The surface we are looking at belongs to a cyclic nucleotide-binding domain-containing protein from an Acidobacteriota bacterium. It is a patch of strands flanked by helices, where charged side chains lie among nonpolar ones and some backbone is exposed. A 70-residue helical minibinder covers it, chiefly with its third helix. Every structure and outcome here is a computed prediction, untested by experiment.

Here is the target: MRNTLVIFGQLTDDDVVWLTEAGAPRRLAVGVQLIEEGTPVQFVYLLLDGEAKVTTGENGQTDVARLRAGDMIGEMSFVDASPPSASVTTTVDSMVLEIPRHALERRLQADSGFASRFFQALAMLLSDRLRQTMDRFKDTGRNAAENALAIDELDPNVLEVVTRAGERFERLLKASREKLLN

And here is the starting binder, our running best until something beats it: SLDELFEELKDLKNYSPEEKKKRLKEIYDAFGEYQAEAEENGENLPESYYEKLDELHKKMAKASNEIQKE

Predicted complex (target, then binder):
């Protein structure tokens, strides 16, 4: 849930409404490829439920990472203009919010406040992933998890931010599920 | 023309779910090709174009989900 906290901790309630309106929820079977290595990104996805794997190399043999609920997919196309260096494929039945890249690009260009919050969230996600990598090399990955728990226990304002982020994600998930039933 | 393709959406309600999904994808891709050509020529597309593209996307997602329910 850490990625959910980063994304929805930075976005406002109005930003979440925009995502719900601009995106379309999709049910995906296992084995659906969302991003193809080397192919320009047409959609950005928010993984609402399920799991996906990130693979690279010949025939997708190298498993690089796993993505879970709250992870964004294809968002790095706004940071690096190069085609994707890896493919992303569902590993279980999943649900995503599918957002046209051009719609997100137009929103970022039109609303500097939204752009600031969006890129801040991306920077924090990248910082967290770098910190996790550094902790693994130092055999201190437990410290990162313990620090997050200590923050929750010691600072009521951080707890409130975490709670609001969770509520935003659940609201988006509920709205997406309701659209899928109709 | 793109306007004619977009108007075809009114007739798709009588298609099977699989035919609808396929035709919607074809129309969406035609919009993408038009956009790519306009960008190559340095042309700006109007807001009404993007509104239609957004509607197409939502119809495609809905059609895909209807097939997945079954």
């Amino acid at each position: 849930m850490r990625n959910t906290l980063v994304i929805f901790g930075q976005l406002t309630d109005d930003d979440v409404v925009w995502l719900t309106e601009a995106g379309a929820p999709r049910r995906l079977a296992v084995g659906v490829q969302l991003i193809e290595e080397g192919t320009p990104v047409q959609f950005v996805y928010l993984l609402l439920d399920g799991e996906a794997k990130v693979t690279t190399g010949e025939n997708g043999q190298t498993d690089v990472a796993r993505l879970r609920a709250g992870d964004m997919i294809g968002e790095m196309s706004f940071v690096d203009a190069s085609p994707p260096s890896a493919s992303v494929t569902t590993t279980v039945d999943s649900m995503v919010l599918e957002i046209p890249r051009h719609a997100l690009e137009r929103r970022l260009q039109a609303d500097s406040g939204f752009a600031s919050r969006f890129f801040q969230a991306l920077a924090m996600l990248l910082s967290d992933r770098l910190r996790q990598t550094m902790d693994r090399f130092k055999d201190t990955g437990r410290n990162a998890a313990e620090n997050a728990l200590a923050i929750d226990e010691l600072d009521p304002n951080v707890l409130e931010v975490v709670t609001r982020a969770g509520e935003r994600f659940e609201r988006l998930l509920k709205a997406s599920r309701e659209k899928l039933l109709n | 023309s793109l306007d004619e393709l977009f108007e075809e959406l009114k007739d798709l309600k009588n298609y099977s779910p699989e035919e609808k999904k396929k035709r919607l994808k074809e129309i969406y891709d035609a919009f993408g090709e038009y956009q790519a050509e306009a960008e190559e020529n340095g042309e700006n597309l109007p807001e009404s174009y993007y509104e239609k593209l957004d509607e197409l996307h939502k119809k495609m997602a809905k059609a895909s989900n209807e097939i997945q329910k079954e």

## Variant 1: E47M and N65V

We begin with E47M and N65V, a pair predicted to be strongly affinity-reducing. The original residues sit toward opposite ends of the binder's helix 3. E47 forms a salt bridge with target R106, while N65 hydrogen-bonds to the backbone of target P25 and R27 and rests against R26 and L180. Nonpolar side chains cannot supply those polar interactions, though we cannot tell which loss matters more.

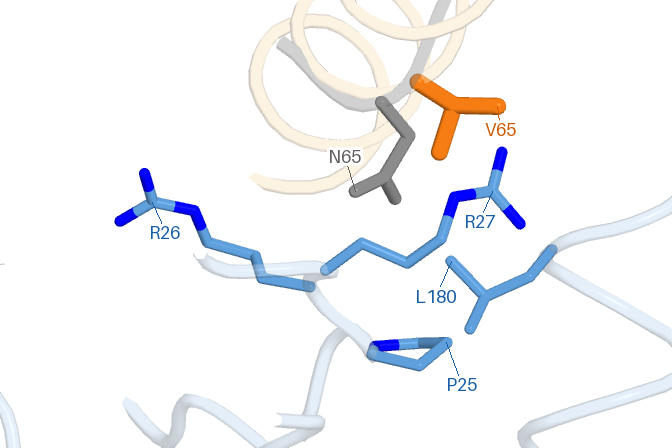
N65V is overlaid on the earlier pose, with the old side chain gray, the new one orange, and target P25, R26, R27 and L180 blue. Here and below, any dashes link polar atoms that lie close in one sampled model; the text follows the consensus of the predictions, so the two can differ.

## Variant 2: Q35S

The model suggests that Q35S leaves affinity far lower than before. Binder Q35, in helix 2, has no steady contact with the target, and the serine variant cannot be placed reliably. The contacts don't explain this result.

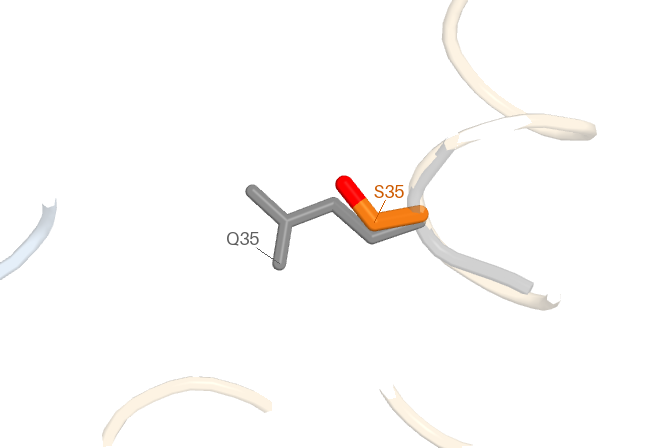
Q35S is overlaid on the earlier pose, with no target residue near enough to draw.

## Variant 3: Y50R and K62R

Benchmarked against the running best, the Y50R and K62R variant ranks far lower for predicted binding. In helix 3, binder Y50 lies against target H102 and R106, whereas binder K62 only grazes target N182. Replacing an aromatic ring with a positive charge beside R106 could be repulsive, but the two substitutions aren't tested separately.

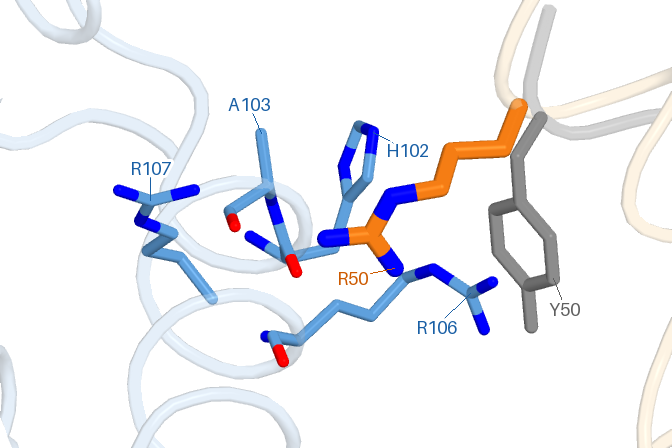
Y50R is overlaid on the earlier pose beside target H102, A103, R106 and R107.

## Variant 4: A61Q and K69S

The prediction for A61Q with K69S is a large loss of affinity. Binder A61 sits against target R26, and binder K69, at the end of helix 3, just brushes target R27. Glutamine may be too bulky for the space alanine occupies, although the serine could also contribute.

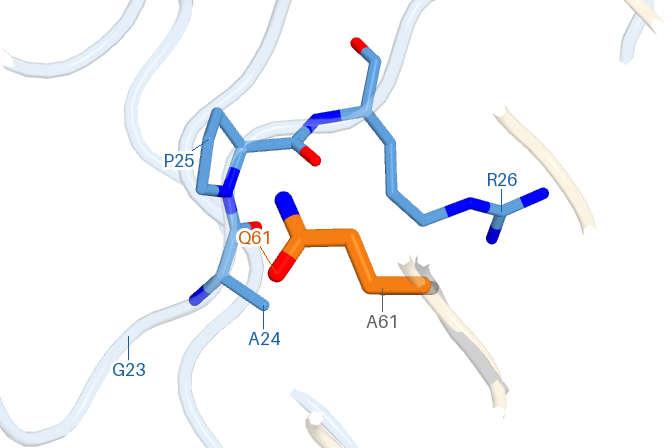
A61Q is overlaid on the earlier pose beside target G23, A24, P25 and R26.

## Variant 5: L53N and A61E

According to the model, L53N with A61E leaves affinity much lower. Binder L53, in helix 3, offers target H102 a nonpolar surface that asparagine would reproduce poorly. You might expect glutamate at binder position 61 to pair with target R26, but any such attraction fails to rescue this variant. Crowding is again plausible, though unproven.

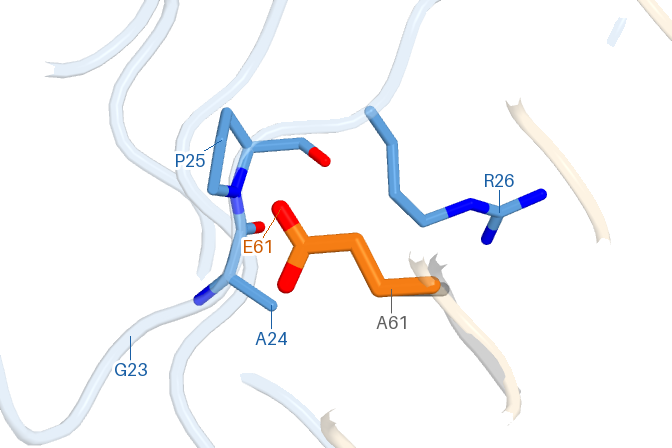
A61E is overlaid on the earlier pose beside target G23, A24, P25 and R26.

## Variant 6: N65E

Set against the running best, N65E ranks far lower for predicted binding. The amide of binder N65 can both donate and accept hydrogen bonds, which suits the backbone at target P25 and R27. Glutamate can only accept, so it probably cannot complete that pairing.

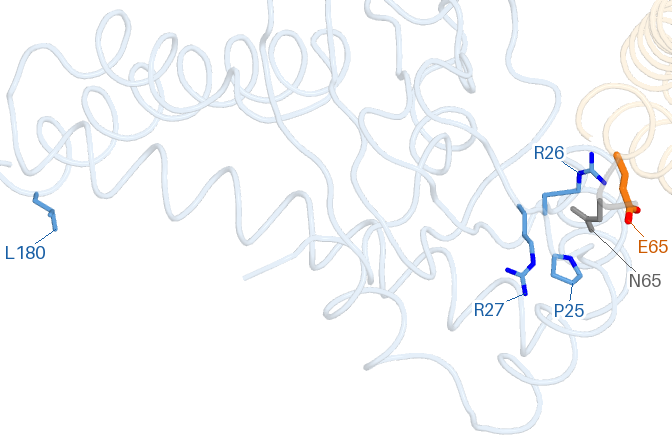
N65E is shown with target P25, R26, R27 and L180.

## Variant 7: N65W

N65W is annotated in the predictions as sharply affinity-reducing. Tryptophan could in principle cover more of target L180 than asparagine does, yet no dependable binding arrangement emerges. Extra nonpolar surface seems a poor exchange for the amide's bonds to the target backbone.

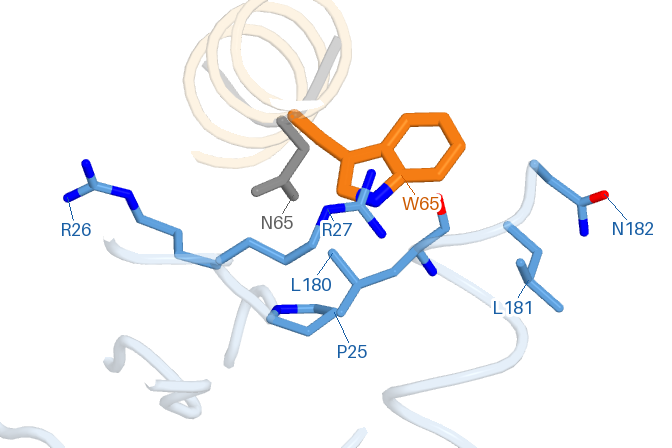
N65W is overlaid on the earlier pose among target P25 to R27 and L180 to N182.

## Variant 8: N65A

The model suggests that N65A leaves affinity far below that of the running best. Alanine is small, uncharged and comfortable in a helix, so bulk and charge are hard to blame. The simplest inference is that asparagine's bonds to the backbone of target P25 and R27 are themselves important.

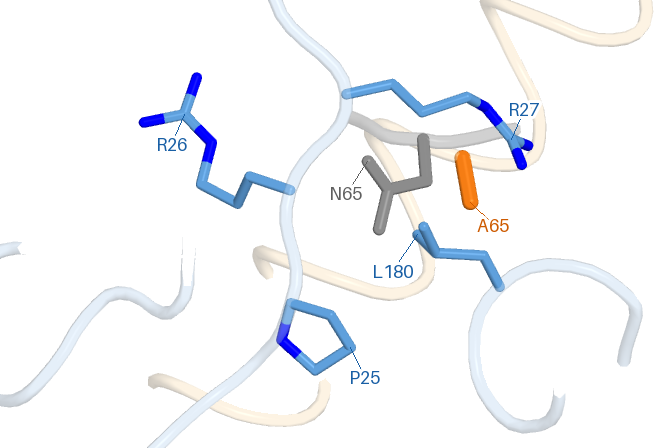
N65A is overlaid on the earlier pose beside target P25, R26, R27 and L180.

## Variant 9: E47W

Compared with the running best, E47W ranks much lower for computed binding. Tryptophan can stack against an arginine, but it lacks the negative charge that binder E47 presents to target R106. With only one substitution here, the lost salt bridge is a likely cause.

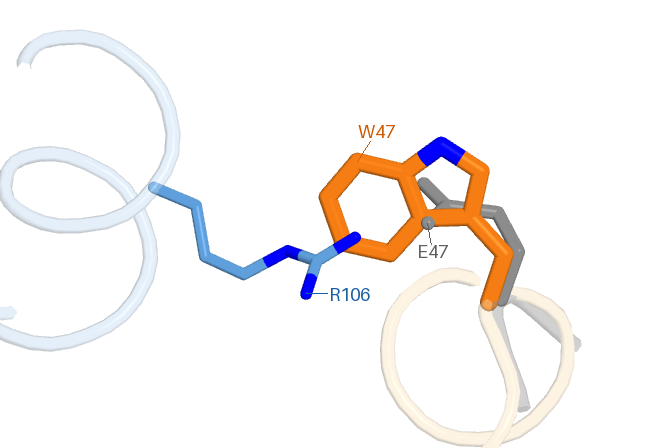
E47W is overlaid on the earlier pose beside target R106.

## Variant 10: L53N and N65I

For L53N with N65I, the forecast is a steep fall in affinity. The binder gives up both the leucine against target H102 and the amide that reads the target backbone. Isoleucine's side chain cannot hydrogen-bond, which may be enough to explain the fall, so the cost of L53N remains unknown.

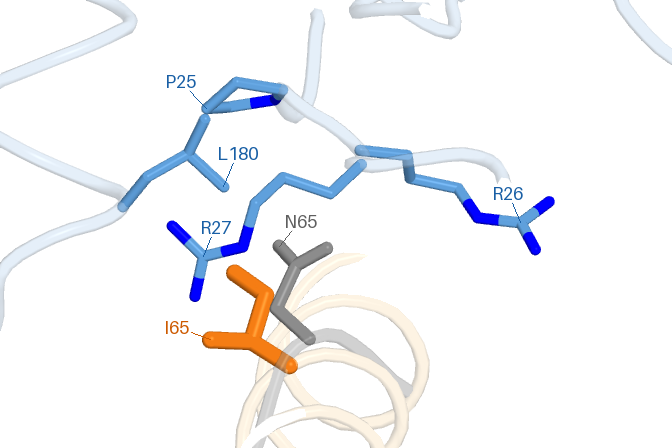
N65I is overlaid on the earlier pose beside target P25, R26, R27 and L180.

## Variant 11: D54T and K69Y

Together, D54T and K69Y leave modelled affinity far lower than before. Binder D54, in helix 3, hydrogen-bonds to target H102, and a branched, neutral threonine may not preserve that bond. Tyrosine meanwhile puts a ring where lysine skimmed target R27. Without a trustworthy complex, we cannot divide the blame.

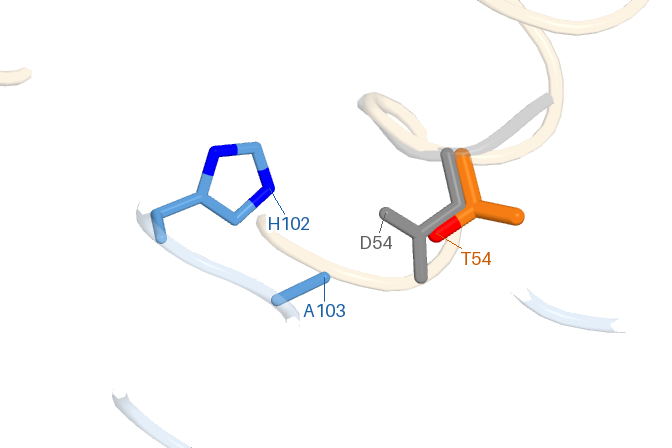
D54T is overlaid on the earlier pose beside target H102 and A103.

## Variant 12: K69L

Benchmarked against the running best, K69L ranks about equally for predicted binding. Leucine settles against target R27, which the lysine hardly reached. That added contact at the helix end apparently counts for little, and we stay with the starting design.

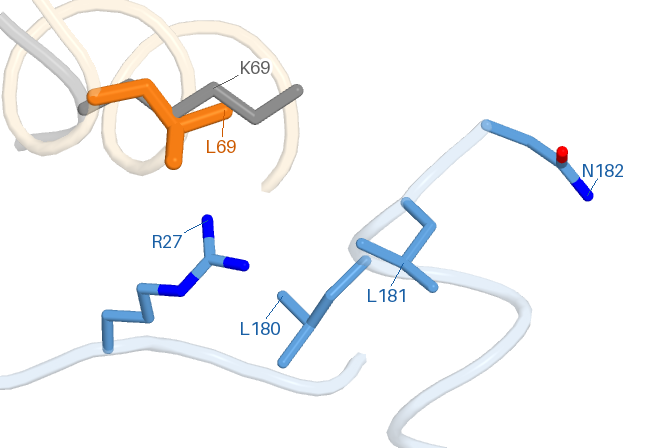
K69L is shown with target R27, L180, L181 and N182.

## Variant 13: A36K

A36K is predicted to be affinity-enhancing. Neither alanine nor lysine at this position in the binder's helix 2 holds a steady contact with the target, so the contacts offer no explanation. We carry A36K forward in the new running best.

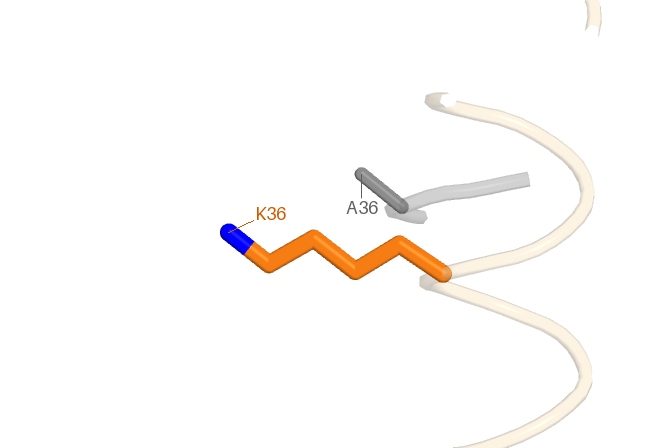
A36K is shown with no target residue near enough to draw.

## Variant 14: Y50K and K62H

The model suggests that Y50K with K62H leaves affinity much lower. In the running best, binder Y50 leans on target R106, while binder K62 scarcely meets target N182. Once more a positive side chain replaces the ring beside an arginine. That is suggestive, but position 62 changes both times too.

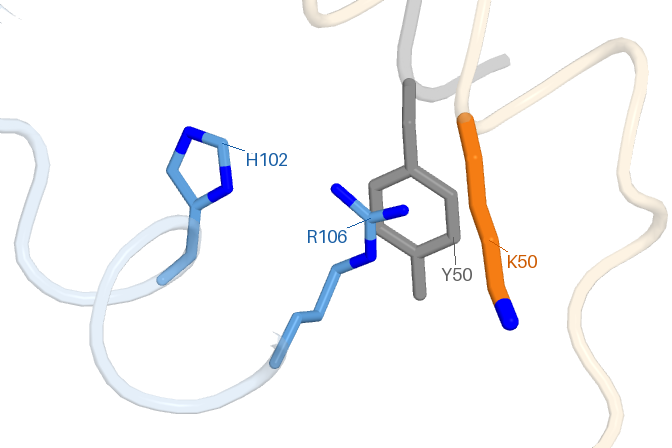
Y50K is overlaid on the earlier pose beside target H102 and R106.

## Variant 15: H57K

Next to the running best, H57K ranks far lower for predicted binding. Binder H57, midway along helix 3, nestles among target A24, F43, E98 and P100 and hydrogen-bonds to E98. Lysine could complement that glutamate's charge, but a flexible chain probably cannot fill the site as a flat ring does.

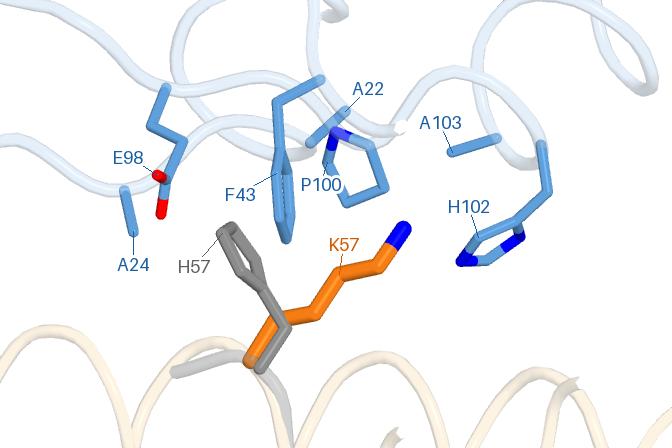
H57K is overlaid on the earlier pose amid target residues including A24, F43, E98 and P100.

## Variant 16: N65K

The computed verdict on N65K is strongly affinity-reducing. Binder N65 still bonds to the backbone of target P25 and R27 and touches L180. Lysine is longer and can only donate hydrogen bonds, so, like the other replacements here, it presumably cannot imitate the compact amide.

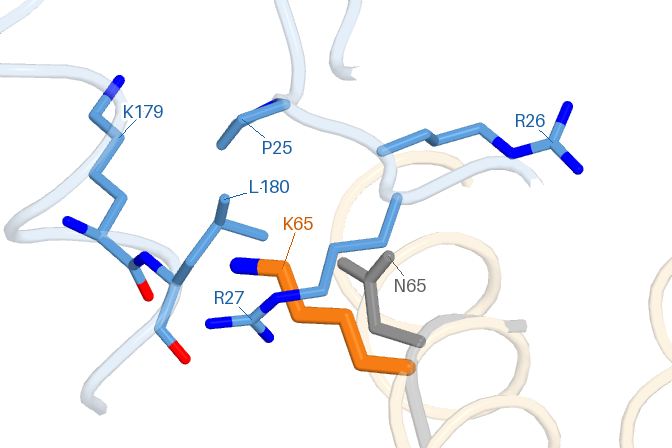
N65K is overlaid on the earlier pose beside target P25, R26, R27, K179 and L180.

## Variant 17: D11E and Q35S

The model suggests that D11E with Q35S leaves affinity far higher than before. Binder Q35 only grazes target H102 in the running best, whereas S35 sits against it and forms a hydrogen bond. Also in helix 2, binder Y28 gains contact with target R26 and E98, including a hydrogen bond to E98. Binder position 11, in helix 1, has no steady target contact before or after.

Perhaps the shorter serine lets helix 2 settle closer. But remember that Q35S alone fares very badly in the starting design. Here it accompanies both A36K and D11E, so its effect appears to depend on context, and the credit goes to the combination. We carry both new substitutions forward.

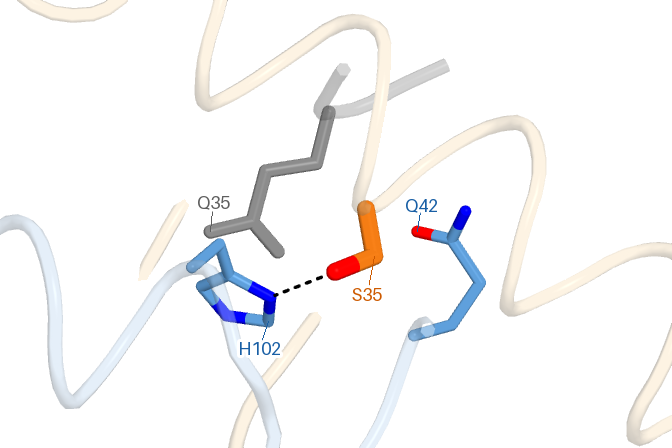
Q35S is shown with target Q42 and H102, the old binder overlaid on the new pose.

## Variant 18: K36E

Benchmarked against the running best, K36E ranks about equally for predicted binding. Binder K36 now brushes target Q42, and glutamate touches target P40 and Q42 just as lightly. Binder E39 also comes near the like-charged target E105, with no evident net cost. A positive charge at position 36 therefore seems unnecessary in this setting, but with nothing gained, we keep the lysine.

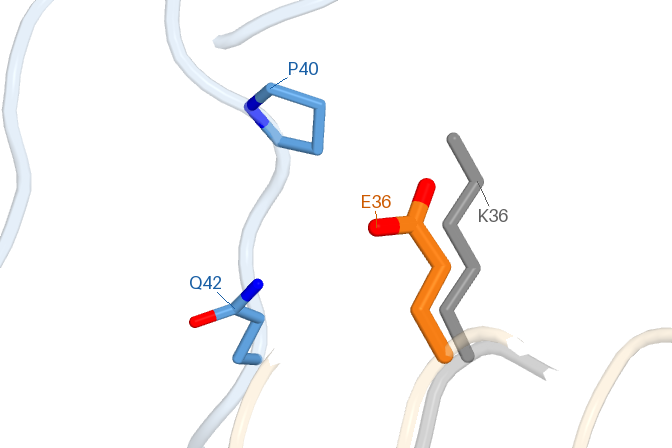
K36E is shown with target P40 and Q42.

## What this target wants

The best design overall is variant 17, which carries D11E, Q35S and A36K. It ranks far above the start for predicted binding, and its interface is modelled with confidence.

Here is its sequence: SLDELFEELKELKNYSPEEKKKRLKEIYDAFGEYSKEAEENGENLPESYYEKLDELHKKMAKASNEIQKE

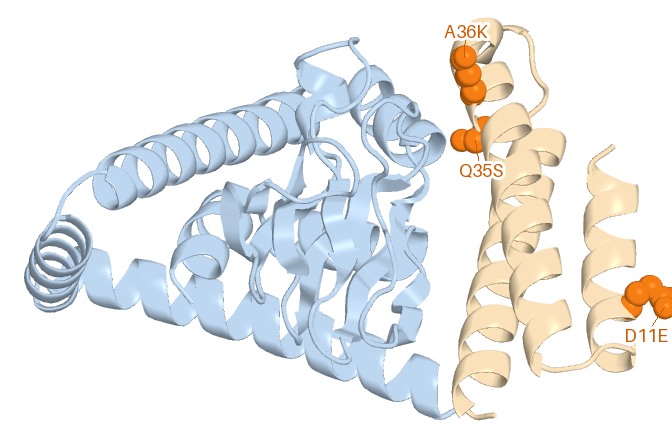
The final complex is shown with the target pale blue, the binder pale orange, and the side chains from D11E, Q35S and A36K as orange spheres.

Along the binder's helix 3, the predictions most clearly favor three residues: an acidic E47 for target R106, the H57 ring for the site around target F43 and E98, and the N65 amide for the backbone of target P25 and R27. Paired substitutions give weaker support for an aromatic Y50, a nonpolar L53 and an aspartate at 54, all near target H102, and for a small A61 against target R26. Binder K58 and S64 hydrogen-bond to the target's E21 backbone and R26 respectively, but are never varied.

On helix 2, the favored design presents a small hydroxyl side chain, S35, to target H102, in the company of E11 and a lysine or glutamate at binder position 36. Binder Y28 and F31 lay aromatic rings against target F43, and binder E39 forms a salt bridge with target R101, although no substitution probes these three.

The predictions argue against trading the polar anchors for bulk or charge alone and, more tentatively, against a positive residue at binder position 50 or a larger one at 61. They favor keeping the helix 3 anchors intact and judging substitutions elsewhere in combination.